# Fitting a minibinder to a DUF669 domain-containing protein

The site on this DUF669 domain-containing protein posed a mixed chemical problem. Arginines and lysines lay among acidic groups, tyrosines and exposed backbone, so a binder had to accommodate charge while covering nonpolar surface and satisfying hydrogen bonds. All structures and binding effects described here were computed, not measured.

Target sequence: MATVSLKEITESSGRPYLPNGTYTLRIVEAERKVSSKGNDMVAVVAEVVEPTEVNGPNGFVEVGGVQVRDYPLIPSRSLKEYHKIFDLPEEFELEDYDEIADGIKGKAFKAVLYTKSEARMDEITGDPMIDPISNQPLATYRYNVERRLEAAPDHDLG

Starting binder sequence: SSEILREVIKDDEELYSLFDLYINGELNEEEVSGISDDDIQEKRDELRDIFDDNGLEPENEELSEAQKDVSFGFLSQLDYLLNEDFYDAEEQ

Here is the predicted structure of the unmutated complex.
Amino acid sequence: MATVSLKEITESSGRPYLPNGTYTLRIVEAERKVSSKGNDMVAVVAEVVEPTEVNGPNGFVEVGGVQVRDYPLIPSRSLKEYHKIFDLPEEFELEDYDEIADGIKGKAFKAVLYTKSEARMDEITGDPMIDPISNQPLATYRYNVERRLEAAPDHDLG
Amino acid sequence: SSEILREVIKDDEELYSLFDLYINGELNEEEVSGISDDDIQEKRDELRDIFDDNGLEPENEELSEAQKDVSFGFLSQLDYLLNEDFYDAEEQ
Repeated sequence: MATVSLKEITESSGRPYLPNGTYTLRIVEAERKVSSKGNDMVAVVAEVVEPTEVNGPNGFVEVGGVQVRDYPLIPSRSLKEYHKIFDLPEEFELEDYDEIADGIKGKAFKAVLYTKSEARMDEITGDPMIDPISNQPLATYRYNVERRLEAAPDHDLG
Repeated sequence: SSEILREVIKDDEELYSLFDLYINGELNEEEVSGISDDDIQEKRDELRDIFDDNGLEPENEELSEAQKDVSFGFLSQLDYLLNEDFYDAEEQ
């Protein structure tokens, strides 16, 4: 039996590089959570609606449907941006936030994203992984929502 | 290239200290355990205002990629410290 361990790091991290810029996102999940540190926050999962393709180093890459996550603390400036763009209450009881979060599911907004590249680390050795062809470090990408600019029109079927 | 960022934050001793930790690879939960999450978030918000006031934004074509990585990497690391359990699960 030949044991072949393929480095699937690229496939398991699967996320494309998103050039920094403005994207239209649609919220697919929003849920109040509490972190392990005891911080109240909203876990937002959004997906890219526009653009659907971006210029990558090897040509256009499909990015429509890529998920972007955001974890604004309650309270925070980031959460206030969501409240402003979606016209949500300026004052609320924390226990009411599950309903508020539920109310923003499906809404779309324009956001400025910054993508941080991080070295992909071998889980066993702890060493940085290197692409044997390019001799460059392999990267994973973390998308950061820097700004929530404005609500965007959802699909309008009238 | 950290000089642009250092110039715009030079008068904020706390931000400057946090940035020194960041650039030395030492901005992590252990090194900042004496600072509350509320204080870290306040500094992230203040840093964002400083960026806005000085035209430092991810889409700025006049900034090199290295300059963007230093500045926005710092912001990203502050955000990571606030929510690392969710970011770490996302990496799985």

The 92-residue binder met the target mainly through helices 3, 4 and 5 and nearby loops. Each variant was built on the reference, the best design so far, and compared with it.

## D37->H and P58->T

Predicted binding was essentially unchanged, so the starting design remained the reference. In helix 3, histidine kept the hydrogen bond to target N39 but lost the salt bridge to K37, which binder E84 picked up, perhaps in compensation. Loop residue 58 exchanged packing against target N20, V112 and E146 for contact with Y114.

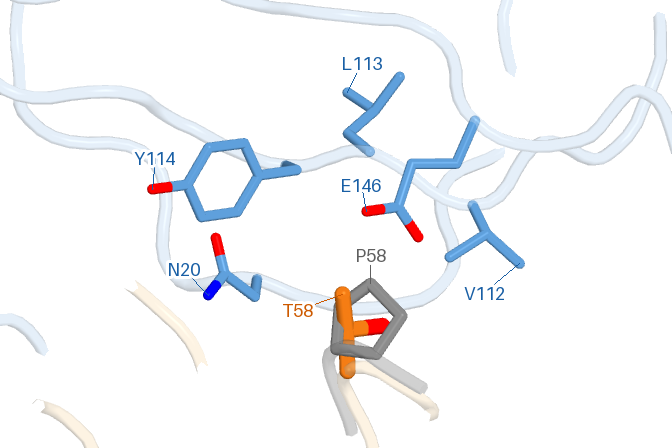
P58->T near target N20, V112, Y114 and E146, with the old side chain gray, the new one orange and target residues blue. Dashes in these pictures mark polar contacts in a single prediction; the text counts only contacts that most of the models share.

## Q41->E, R48->A, E59->F and N83->D

This variant was far less likely to bind, by the model, and was dropped. No reliable bound arrangement emerged, leaving the cause unresolved. In the reference, binder Q41 had rested against target L73, R48 had lain near R147, E59 had hydrogen-bonded to T22, and N83 to the backbone of Y71.

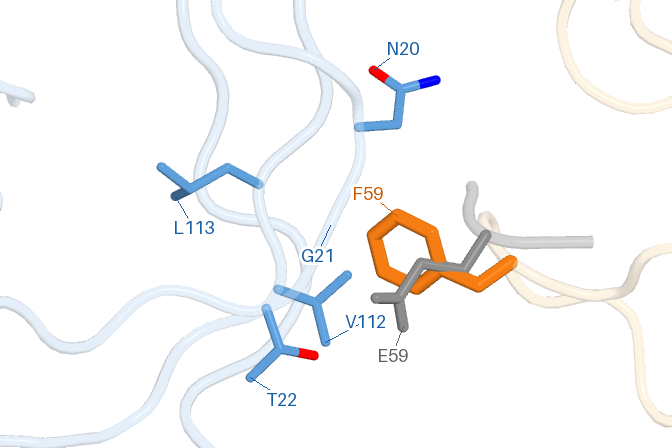
E59->F beside target N20, G21 and T22.

## E29->I, D37->Y, F72->M and Y80->L

Predicted binding was reduced, and the changes were discarded. The model could not place this binder with confidence. The changes removed acids near target K37, along with helix 4 rings that had lain against target Y114 and R142; any of these losses could have mattered.

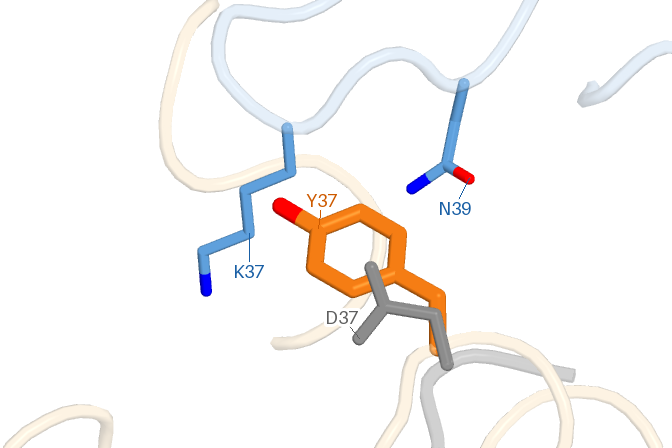
D37->Y beside target K37 and N39.

## R48->V and Y80->R

By the model, this variant was about as likely to bind as the reference, which stayed. Valine removed a positive charge near target R147 but only grazed R77. Meanwhile, binder R80 replaced packing against target R142 with a like-charge encounter, so relief in one place may have been offset in another.

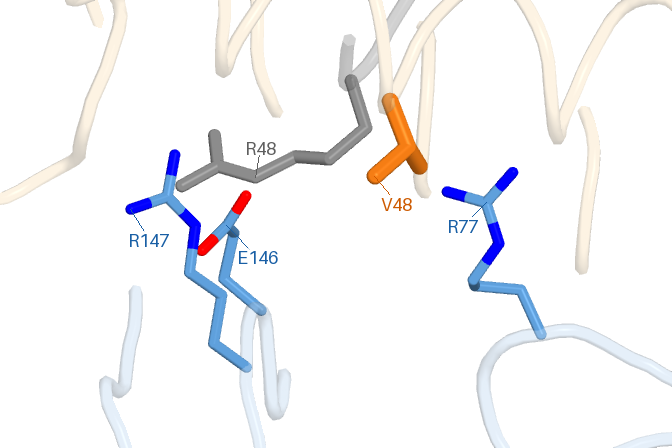
R48->V near target R77, E146 and R147.

## R48->Y and F86->E

Predicted binding improved, and this variant became the reference. In helix 3, tyrosine replaced the like-charge encounter with packing against target R77 and R147, and hydrogen-bonded to S78, R148 and the E146 backbone. A neutral ring can lie along arginines without repelling them, a plausible advantage.

In helix 5, glutamate lost phenylalanine's contact with target K33, kept those with S35, M41 and Y71, and added a hydrogen bond to the S36 backbone. Either change could have supplied the gain.

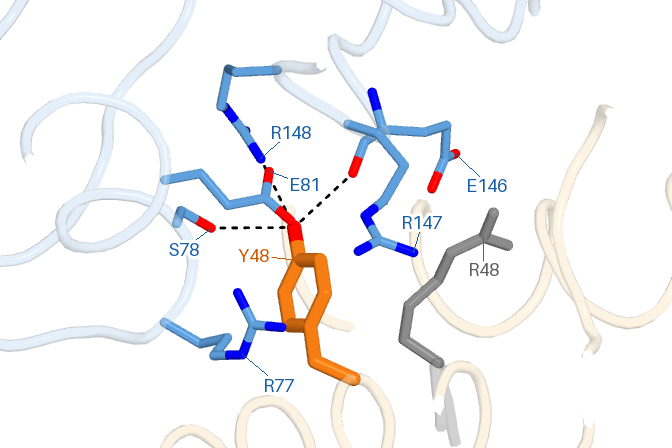
R48->Y among target R77, S78, E146, R147 and R148.

## R44->Y and E90->A

The model made this variant less likely to bind, and it was set aside. Binder Y44 kept the hydrogen bond to target S78 and removed a like charge near R148. In helix 5, however, alanine forfeited glutamate's salt bridge to target R15 and hydrogen bond to Y71, which seemed the likelier cost.

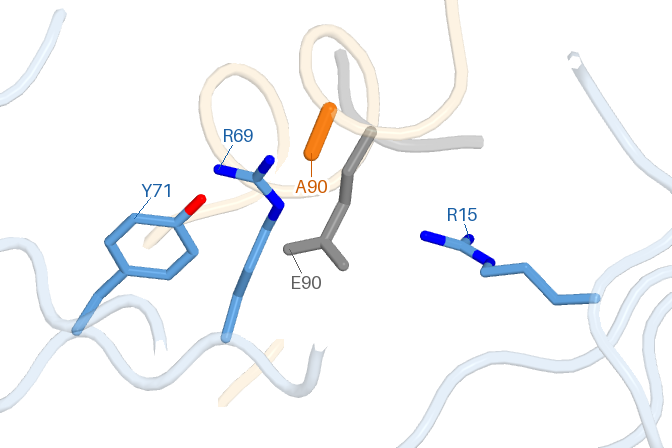
E90->A near target R15, R69 and Y71.

## N83->V and E86->K

Predicted binding fell sharply, and the reference stood. Both new side chains touched target Y71, but valine could not reproduce the loop asparagine's hydrogen bond to its backbone. Lysine lost the bond to the target S36 backbone and the packing against S35 and M41. Contact with Y71 alone was apparently insufficient.

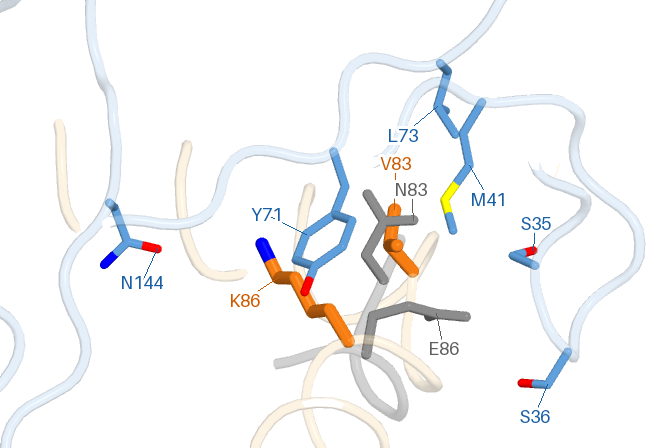
N83->V and E86->K near target S35, S36, M41 and Y71.

## P58->Y and A66->E

This variant was more likely to bind, by the model, and both changes were carried forward. Proline had contacted only target V112 in the reference; tyrosine also reached G21 and N20, hydrogen-bonding to the latter. Binder D69 gained a hydrogen bond to target Y114. Position 66, in helix 4, made no lasting contact before or after, so the larger loop residue was the likelier contributor.

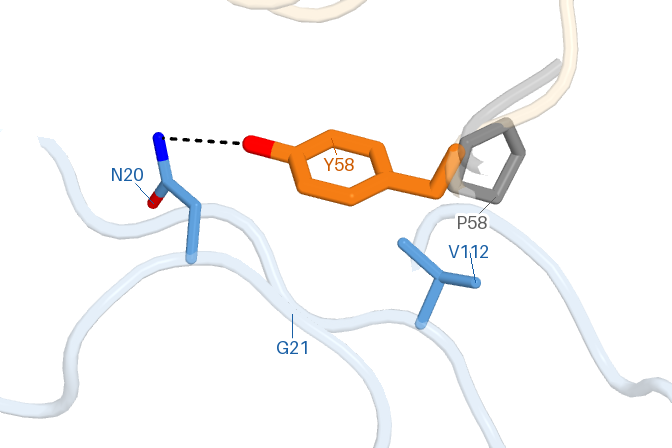
P58->Y beside target N20, G21 and V112.

## E86->A and Y87->E

A large reduction in predicted binding ruled out this pair. Binder E86 had covered target S35, M41 and Y71, while Y87 had lain against Y71, R142 and N144, hydrogen-bonding to N144. Both replacements barely reached the target, and binder N83 lost its bond to the Y71 backbone. The acid near R142 apparently could not make up for the lost packing.

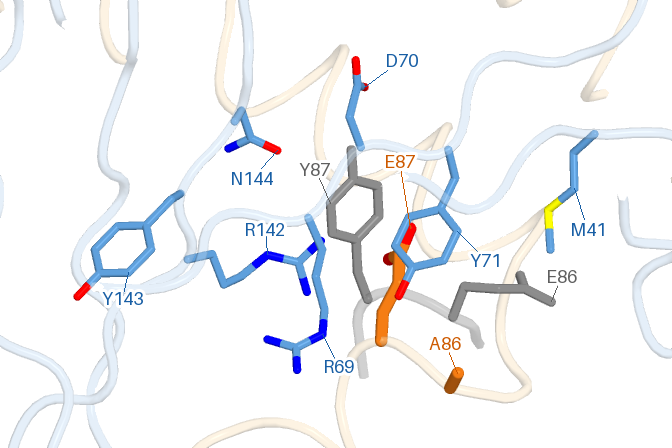
E86->A and Y87->E near target M41, Y71, R142 and N144.

## D79->N and Y87->L

Predicted binding was reduced, leaving the reference in place. Leucine preserved packing against target Y71 and R142, and asparagine in helix 4 removed a like charge near target D70. Yet both positions lost their hydrogen bonds to target N144, suggesting that those bonds outweighed the charge relief.

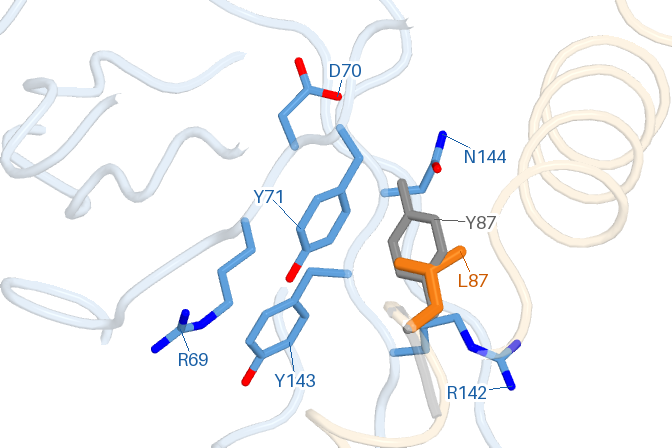
Y87->L near target Y71, R142 and N144.

## D37->L, Y48->H, D69->Q and Y80->E

Binding became much less likely, by the model, and nothing was retained. Binder E80 gained salt bridges to target K116 and R142, but L37 lost the one to K37, and Q69 gave up the hydrogen bond to Y114. Binder H48 still lay against target R77 and R147, hydrogen-bonding to E81 instead of E146 and R148. New salt bridges did not rescue the combination, though no single cause could be assigned.

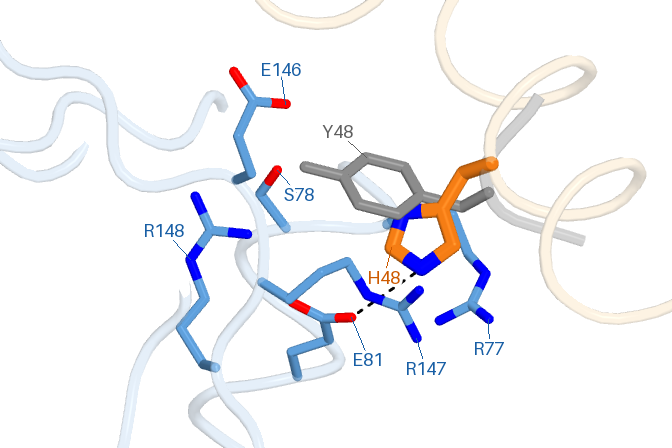
Y48->H among target R77, E81, E146, R147 and R148.

## D45->N, L75->M, D79->E and D85->S

This combination reduced predicted binding and was rejected. Binder N45 kept its hydrogen bond to the target R77 backbone but lost packing against S76, and S85 kept its bond to S36 with less packing. Binder M75 contacted target E146 as leucine had. The longer E79 remained near target D70 yet lost the N144 hydrogen bond, probably a poor exchange.

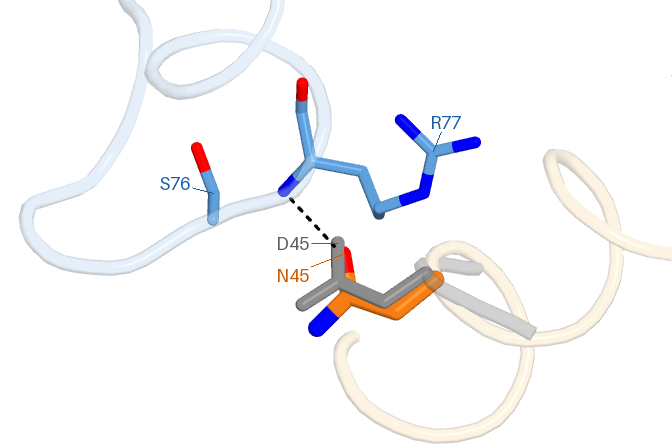
D45->N beside target S76 and R77.

## D69->F and D79->E

By the model, this variant was less likely to bind, so the reference held. In helix 4, phenylalanine lay against target N20 and Y114 but could not hydrogen-bond to Y114, and binder Y58 lost its packing against N20. Binder E79 again missed target N144, consistent with a preference for aspartate, though position 79 was never changed alone.

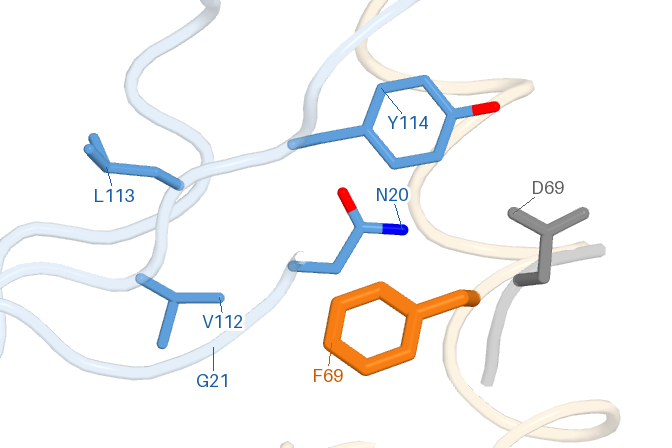
D69->F near target N20 and Y114.

## Y48->M, E57->R, G73->Y and E91->K

Predicted binding was improved, making this the new reference. In helix 4, glycine had only brushed target Y114; tyrosine covered Y114, T115 and K116 and hydrogen-bonded to N20 and the T115 backbone. In helix 5, binder K91 turned a like-charge encounter with target E118 into a salt bridge.

Binder M48 packed against target R77, E81 and R147 without tyrosine's hydrogen bonds, while loop residue R57 placed a like charge near R147. Positions 73 and 91 offered the clearest explanations, but neither was isolated.

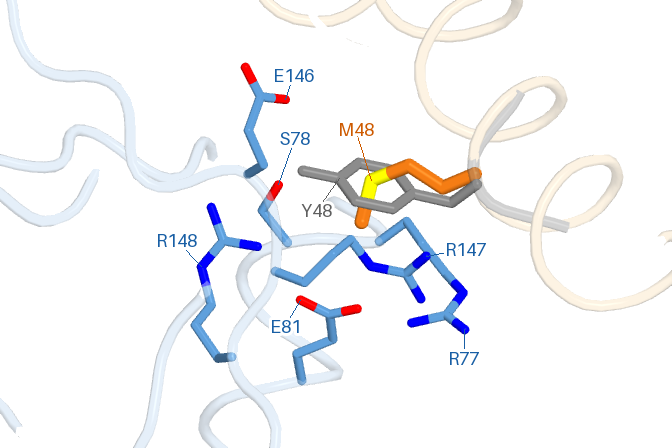
Y48->M among target R77, E81 and R147.

## E59->S and L81->K

Predicted binding was greatly reduced, and the pair was discarded. Loop position 59 had no lasting contact in either form, and binder residue 81, in helix 4, kept its backbone hydrogen bond to target K37. These contacts did not explain the decline.

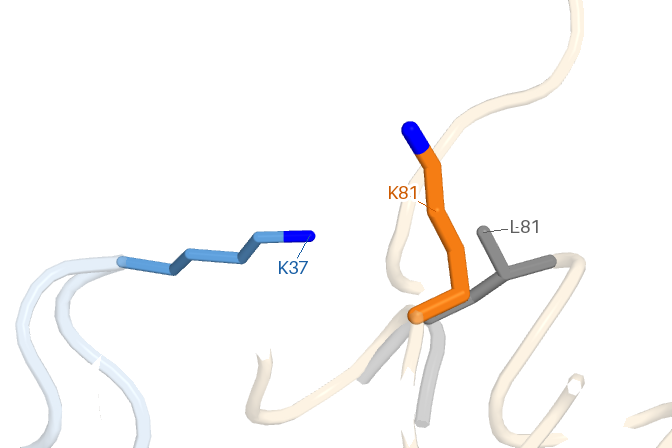
L81->K beside target K37.

## What the predictions favored

The best design carried R48->M, E57->R, P58->Y, A66->E, G73->Y, F86->E and E91->K. It was far more likely to bind than the start, by the model, and its interface was confidently predicted.

Final binder sequence: SSEILREVIKDDEELYSLFDLYINGELNEEEVSGISDDDIQEKRDELMDIFDDNGLRYENEELSEEQKDVSFYFLSQLDYLLNEDEYDAEKQ

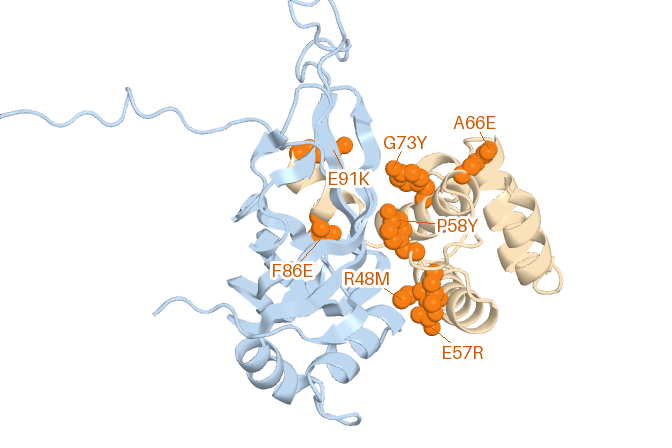
The final complex, with the target pale blue, the binder pale orange and side chains differing from the start as orange spheres.

Because changes came in groups, individual preferences remained inferences. In helix 3, the predictions favored methionine or tyrosine at binder position 48, against target R77 and R147, with D37, D49 and D52 pairing with the target's basic residues. Around target N20 and Y114, they favored tyrosines at binder positions 58 and 73, alongside F72 and a hydrogen-bonding D69.

Farther along the binder, they favored polar groups with the reach to hydrogen-bond: D79 and Y87 to target N144, N83 to the Y71 backbone, and E86 to the S36 backbone. Binder E90 and K91 complemented target R15 and E118.

The predictions argued against giving up these hydrogen bonds merely to add nonpolar surface or relieve a like charge. They also disfavored combinations that stripped the packing at binder positions 86 and 87, or that paired lysine at 81 with serine at 59.